# Mutating a minibinder against a yeast glutaredoxin domain

Our target is a glutaredoxin domain-containing protein from Saccharomycetaceae, possibly just one domain of it: MSTVADYELKAKELISSNKFFQLIANWCPDCQYTNSILTKFDVLQRFKTLDIGDLPKDEQETWRVAFKNVTGSRNLPTIFIDGRIWATETEIHNCEDGNVLPAKFKEAGLL

We start from this 87-residue minibinder: NNESDPERLRRQKRLFLAEVRRKTRQYEQFLRDNKYDPDQQREIYGSFKRMFRRAFRKHIGRPDQLRFYRRQFRKYGQRLLRIMRSQ

Structure prediction before any mutation:
Amino acid sequence: MSTVADYELKAKELISSNKFFQLIANWCPDCQYTNSILTKFDVLQRFKTLDIGDLPKDEQETWRVAFKNVTGSRNLPTIFIDGRIWATETEIHNCEDGNVLPAKFKEAGLL
Amino acid sequence: NNESDPERLRRQKRLFLAEVRRKTRQYEQFLRDNKYDPDQQREIYGSFKRMFRRAFRKHIGRPDQLRFYRRQFRKYGQRLLRIMRSQ
Repeated sequence: MSTVADYELKAKELISSNKFFQLIANWCPDCQYTNSILTKFDVLQRFKTLDIGDLPKDEQETWRVAFKNVTGSRNLPTIFIDGRIWATETEIHNCEDGNVLPAKFKEAGLL
Repeated sequence: NNESDPERLRRQKRLFLAEVRRKTRQYEQFLRDNKYDPDQQREIYGSFKRMFRRAFRKHIGRPDQLRFYRRQFRKYGQRLLRIMRSQ
């Protein structure tokens, strides 16, 4: 049986090994929104995605605790670029409302 | 700018209501498509609340309209709560 510490090591590896990484759950409307934006800009395929939504409930919580311990965030979604938290749903919405998504994606190396 | 303040507010309310009606239906369909546990329901309702607040800030964003906002939020929020209670 895996421990929270094991999940923390996995979380660190996912974030450090993938320039573009995201933590999501498929039952979360915020994750559906951000994925729709990534799809619209044809950049979703550049992301390593950990989708915990189909995992047993206790495992979903263990992943979220692990990411909170490692990064300070248990939010769904959390988008990581270059090993750091880059955005959550709120930031993506703000960029869309401000018509600055292409510029922000370009700045991040996604476009 | 030749639009009066009451005309602008009426337009702003119309745009706000159009957005929240559309998005509330999306949340309702999302909730009907699956059964969610109480923790998931709280997260989904939180997402709905943030959407509603964002729509208000985007289209109206006036402190003197907060009673209108709260009234609308209760109305649309009850639709979601009814679906959640049926799960």

The site centers on the target's Trp27, Pro29 and Asp30, with Lys57 and Arg64 offering positive charges, and Glu89 and Asp97 negative ones. The binder meets it through two helices and their connecting loop. Every structure and outcome here is computed, not measured.

We compare each mutant with the working design, the best so far, and carry mutations forward only when they improve on it.

## 1. Y36M and E43S

This pair is predicted to bind far worse. Both positions still touch the target's Trp27, but serine cannot make the binder Glu43's salt bridge to target Arg64. That loss is a plausible cause, though Met36 may contribute.

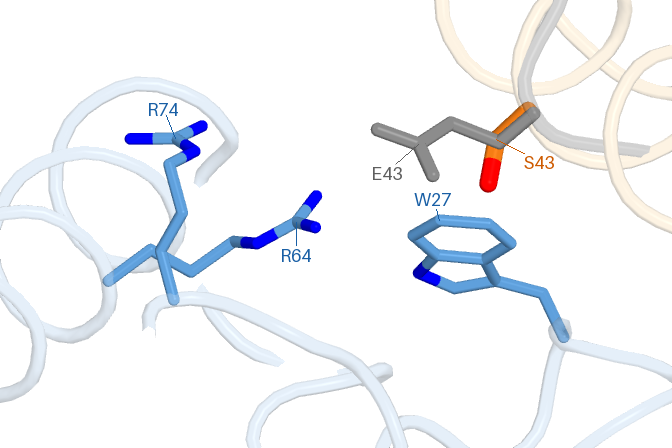
E43S near target Trp27, Arg64 and Arg74, with the old side chain gray, the new one orange and target residues blue. Each close-up shows one of several predicted models, with close polar atoms joined by dashes; a bond that most other predictions lack is treated as absent in the text.

## 2. Y36D

Predicted affinity increases with Y36D, which becomes our working design. The binder's loop tyrosine rests against target Trp27, whereas aspartate makes no steady contact. The contacts don't explain the gain; perhaps a small, polar residue suits this loop.

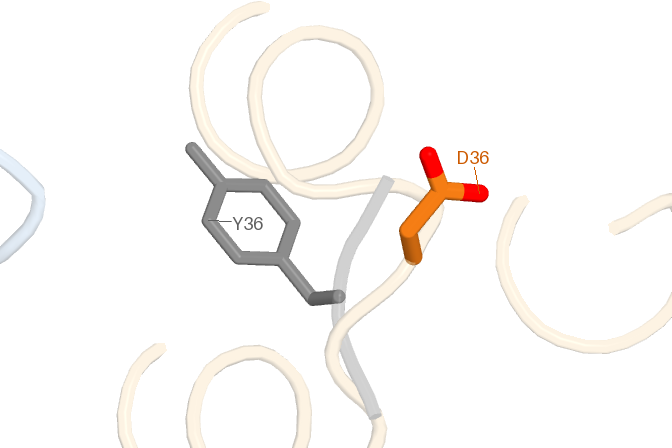
Y36D, with the old binder laid onto the new pose and no target residue close enough to draw.

## 3. I44A

I44A is strongly disfavored by the calculation. Ile44, in the binder's second helix, lies against the ring of target Pro29. With alanine, no reliable pose emerges, suggesting that a methyl group is too small to cover this nonpolar patch.

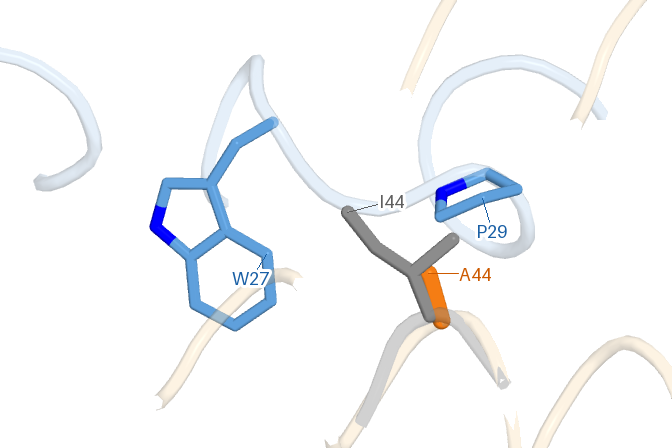
I44A laid onto the earlier design's pose, beside target Trp27 and Pro29.

## 4. I44N

Asparagine at the same position also underperforms badly in silico, and the binder's placement is uncertain. It restores some bulk, but its polar amide is probably a poor partner for target Pro29.

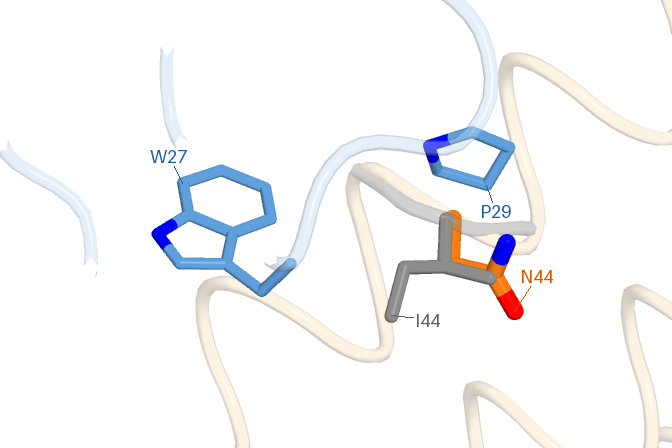
I44N laid onto the earlier design's pose, beside target Trp27 and Pro29.

## 5. R54L and K58W

We expect a much weaker binder from these two. In the second helix, Arg54 forms a salt bridge with target Glu89 and a hydrogen bond with target His93, while Lys58 only grazes target Asp97. The mutant cannot be placed reliably, perhaps because hydrophobic side chains replace two positive charges facing an acidic surface.

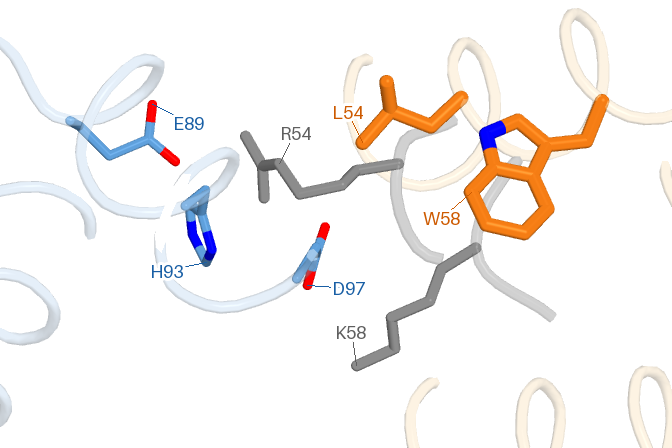
R54L and K58W laid onto the earlier design's pose, near target Glu89, His93 and Asp97.

## 6. Q40M, E43A and K58Y

Predicted affinity decreases sharply for this trio, and the pose is unresolved. The binder's Gln40 and Glu43 both lean on target Trp27, and alanine cannot pair with target Arg64. That may outweigh losing binder Lys58's marginal contact, but we cannot separate the effects.

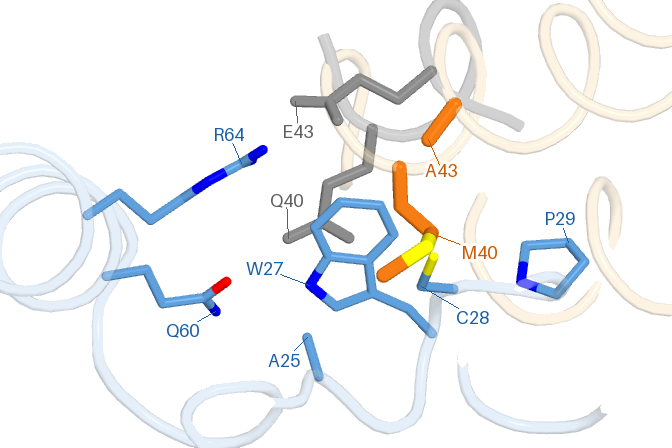
Q40M and E43A laid onto the earlier design's pose, near target Trp27, Gln60 and Arg64.

## 7. D36W and S47K

The calculation heavily disfavors this mutant and finds no dependable pose. Tryptophan returns bulk to the binder's loop, where Asp36 has no steady partner. Lysine replaces the binder's Ser47, which hydrogen-bonds to target Asp30. Despite its complementary charge, it may fit poorly there.

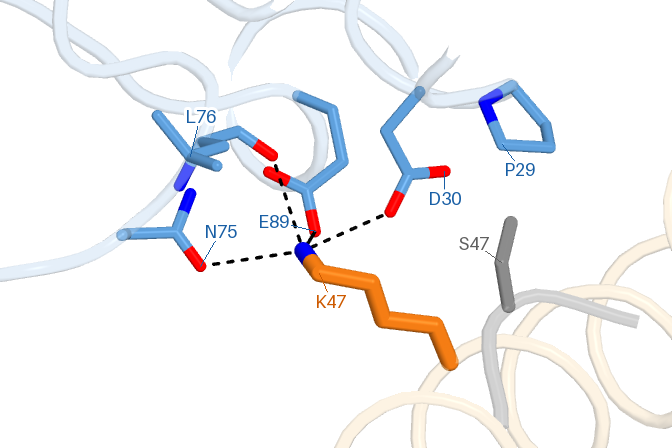
S47K near target Pro29, Asp30 and Glu89.

## 8. D37N, E43Y and K58N

These three are predicted to bind much worse, with no clear placement. The binder gives up the charges behind two salt bridges, Asp37 to target Lys57 and Glu43 to target Arg64, along with Lys58. Neutral replacements presumably offer those basic target residues less.

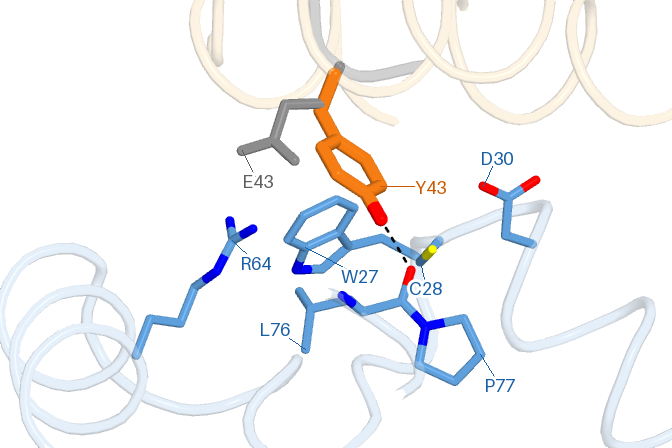
E43Y near target Trp27, Arg64 and Leu76.

## 9. E43K and R57L

This combination underperforms by a wide margin in silico, leaving the pose in doubt. The binder's Arg57 has no steady contact, so suspicion falls on E43K, which swaps target Arg64's acidic partner for a potentially repulsive charge.

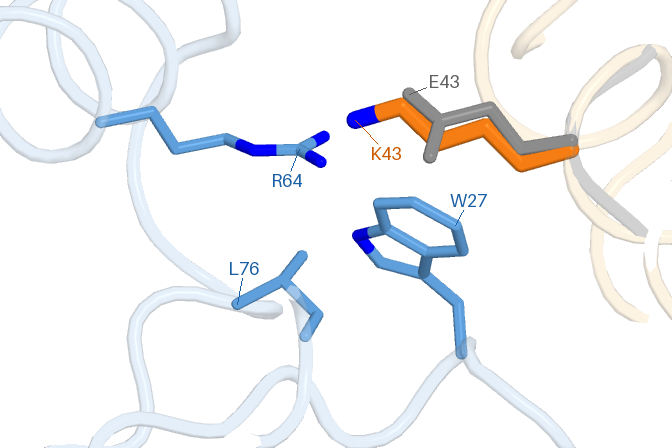
E43K laid onto the earlier design's pose, near target Trp27, Arg64 and Leu76.

## 10. Y27L, Q40V and R50H

Here predicted affinity decreases steeply, and no trustworthy pose remains. In the working design, the binder's Tyr27 covers target Pro29, Gln40 meets target Trp27, and Arg50 pairs with target Asp30. Smaller side chains could loosen the first two contacts, and mostly neutral histidine could weaken the third.

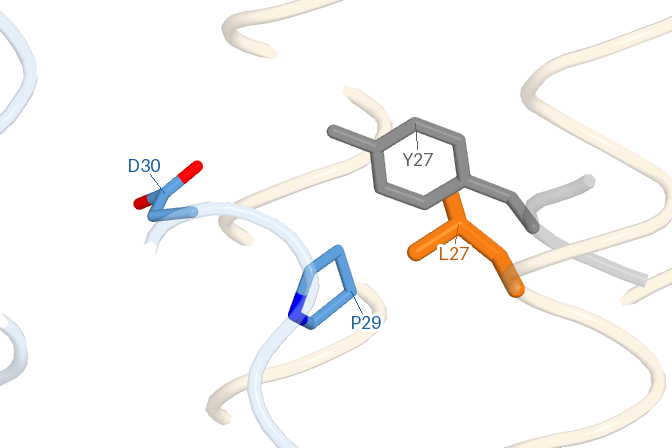
Y27L beside target Pro29 and Asp30.

## 11. I44L and S47A

This mutant is expected to be a far weaker binder, and its position is uncertain. Leucine keeps the binder Ile44's size and hydrophobicity but branches differently, which may matter against target Pro29. Alanine lacks the hydroxyl that binder Ser47 offers target Asp30. Either could be responsible.

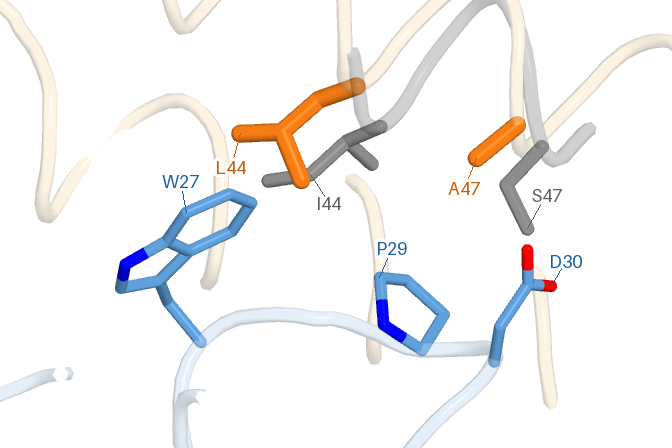
I44L and S47A near target Trp27, Pro29 and Asp30.

## 12. E43F, S47G and K58T

Together these are strongly disfavored by the calculation, which cannot settle on a pose. Phenylalanine might suit target Trp27, but it cannot form a salt bridge with target Arg64. Glycine removes the hydroxyl facing target Asp30 and may destabilize the binder's helix, while threonine replaces a marginal lysine.

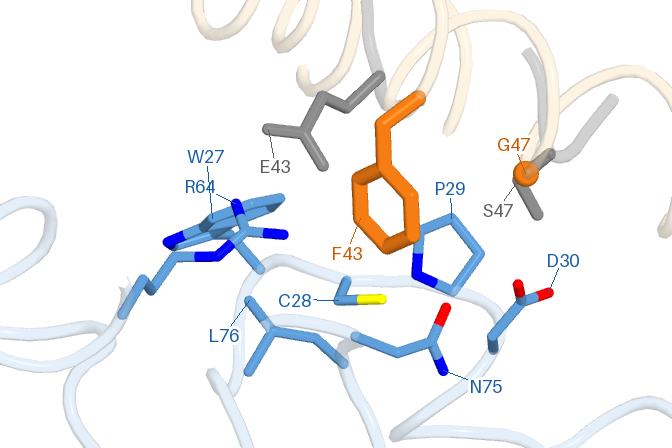
E43F and S47G near target Trp27, Asp30 and Arg64.

## 13. Q40I and R57N

The pair is predicted to bind far worse. The binder's Ile40 touches target Trp27 just as glutamine does, and binder position 57 has no steady partner before or after. The contacts leave this drop unexplained.

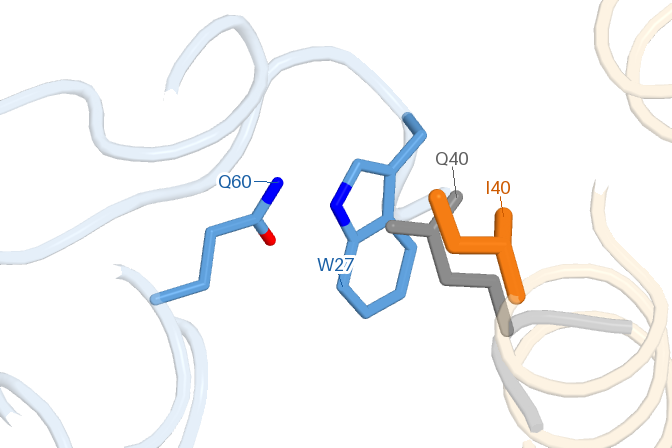
Q40I beside target Trp27 and Gln60.

## 14. S47Q and R50K

This mutant outperforms the working design in silico and takes its place. Where the binder's Ser47 hydrogen-bonds to target Asp30, the longer Gln47 lies against that residue and bonds to its backbone. Binder Lys50 keeps the salt bridge to Asp30 and adds one to target Glu89. This fuller polar network probably helps, though the credit belongs to the pair.

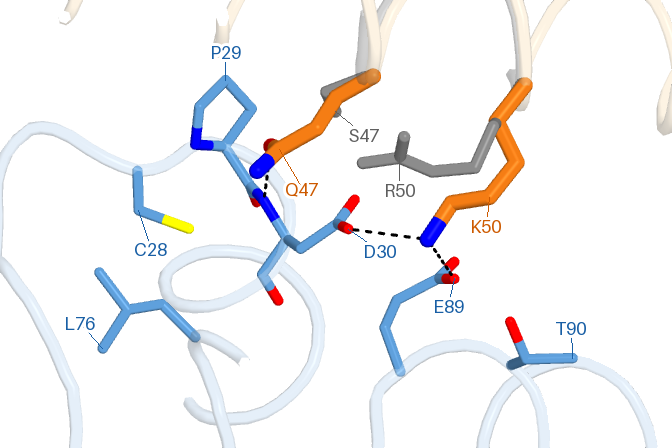
S47Q and R50K near target Pro29, Asp30 and Glu89.

## 15. F30E, N34D and Q40I

A large decrease in predicted affinity follows, without a reliable pose. In the binder's first helix, Phe30 sits against target Pro29 and Gln32, while Asn34 just brushes target Trp27. Trading an aromatic ring for a charge beside proline is likely costly, although Q40I also changes a contact with Trp27.

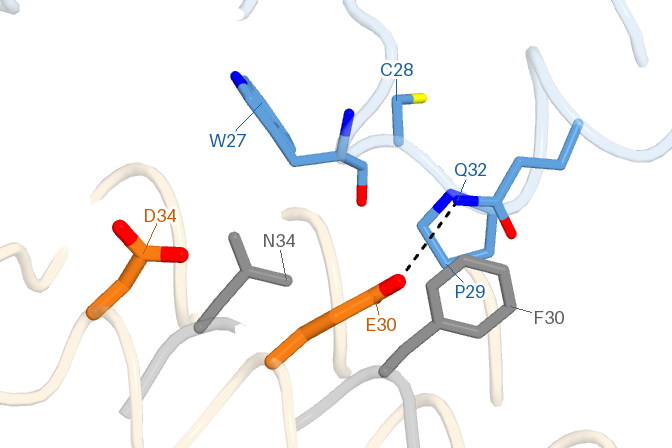
F30E and N34D near target Trp27, Pro29 and Gln32.

## 16. D39F, E43R and K50Q

This set falls far behind in silico, and its placement is doubtful. The binder's Asp39 pairs with target Lys57, Glu43 with target Arg64, and Lys50 with target Asp30 and Glu89. Each charge is removed or reversed, which plausibly spoils the electrostatic match.

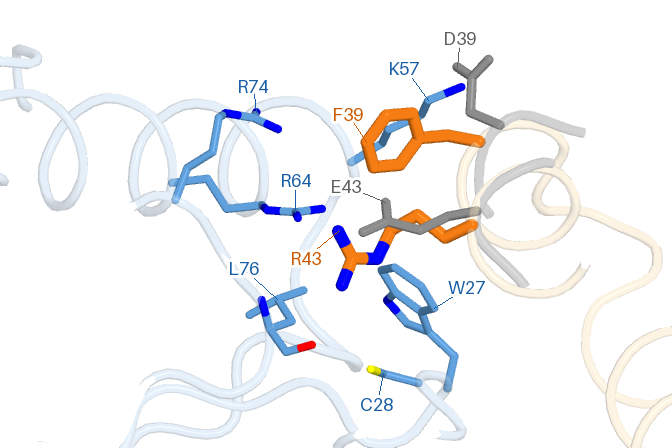
E43R and D39F laid onto the earlier design's pose, near target Trp27, Lys57 and Arg64.

## 17. Y27V and Q47N

We again expect a much weaker binder, with no settled pose. Valine offers target Pro29 less surface than the binder's Tyr27. Asparagine keeps binder Gln47's amide but, one carbon shorter, may not reach the backbone of target Asp30.

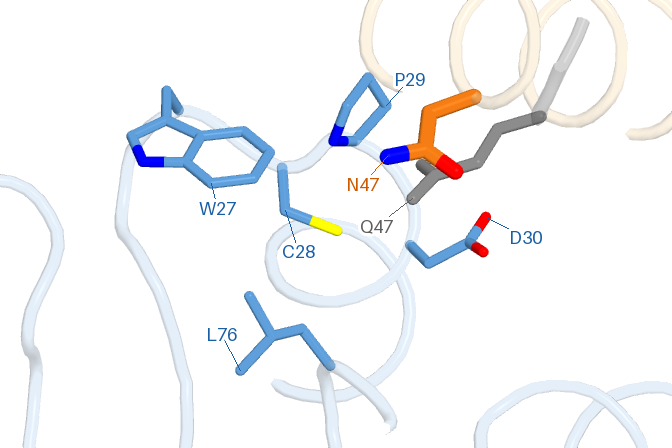
Q47N near target Trp27, Pro29 and Asp30.

## 18. Q47R and K50Y

The calculation strongly disfavors this pair and cannot place it with confidence. Tyrosine cannot reproduce the binder Lys50's salt bridges to target Asp30 and Glu89. Arginine supplies a nearby positive charge, but may be too long to mimic binder Gln47's backbone hydrogen bond.

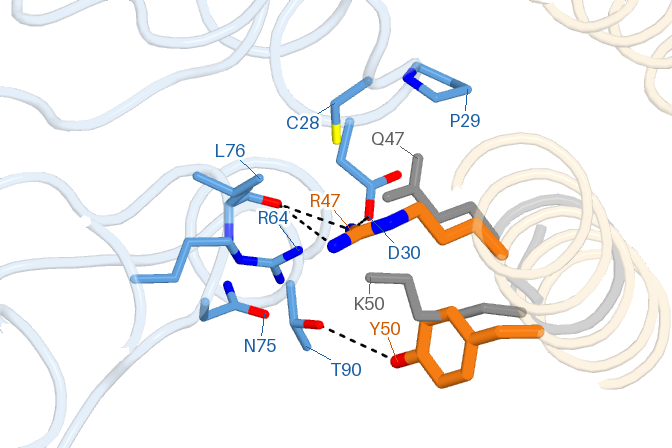
Q47R and K50Y near target Asp30, Leu76 and Thr90.

## 19. Q40N, M51W and Q87N

This trio is predicted to bind better and becomes the working design. The binder's Asn40 retains the contact with target Trp27 and adds a hydrogen bond to target Lys57. Binder Trp51 skims target His93, where methionine has no steady contact, and the terminal Asn87 remains without a partner. The new hydrogen bond is a plausible explanation, but no mutant isolates it.

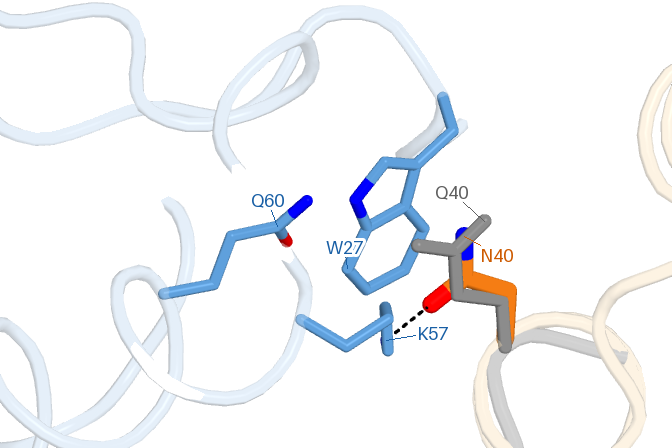
Q40N near target Trp27, Lys57 and Gln60.

## What this target wants

The best design combines Y36D, Q40N, S47Q, R50K, M51W and Q87N. It has a confidently modelled interface and is predicted to bind far better than the starting design.

Its sequence is: NNESDPERLRRQKRLFLAEVRRKTRQYEQFLRDNKDDPDNQREIYGQFKKWFRRAFRKHIGRPDQLRFYRRQFRKYGQRLLRIMRSN

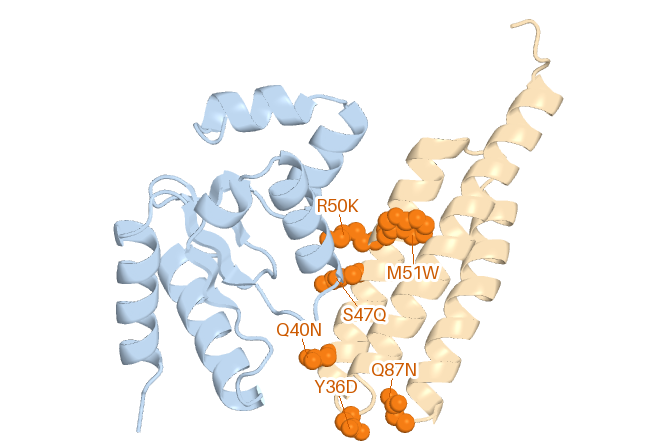
The whole final complex, with the target pale blue, the binder pale orange and side chains that differ from the start as orange spheres.

The predictions favor a nonpolar core around target Pro29, built from the binder's Tyr27, Phe30 and Ile44, with Ile44 also meeting target Trp27. The evidence is clearest at position 44, where alanine and asparagine each cause a large predicted loss alone.

Around that core, they favor matched charges. The binder's Asp37 and Glu43 face target Lys57 and Arg64, and binder Lys50 spans target Asp30 and Glu89. Binder Arg54 now pairs with target Asp97, hydrogen-bonds to target Asn94 and rests on target His93. Amides complete the network: a short one at binder position 40 for target Lys57, and a longer one at 47 for the backbone of target Asp30. At binder position 36, aspartate is favored over tyrosine despite making no steady contact.

The calculations argue against shrinking the core, making it polar, or neutralizing or reversing the paired charges. Every mutant replacing the binder's Glu43 fares far worse in silico, although each also carries other mutations.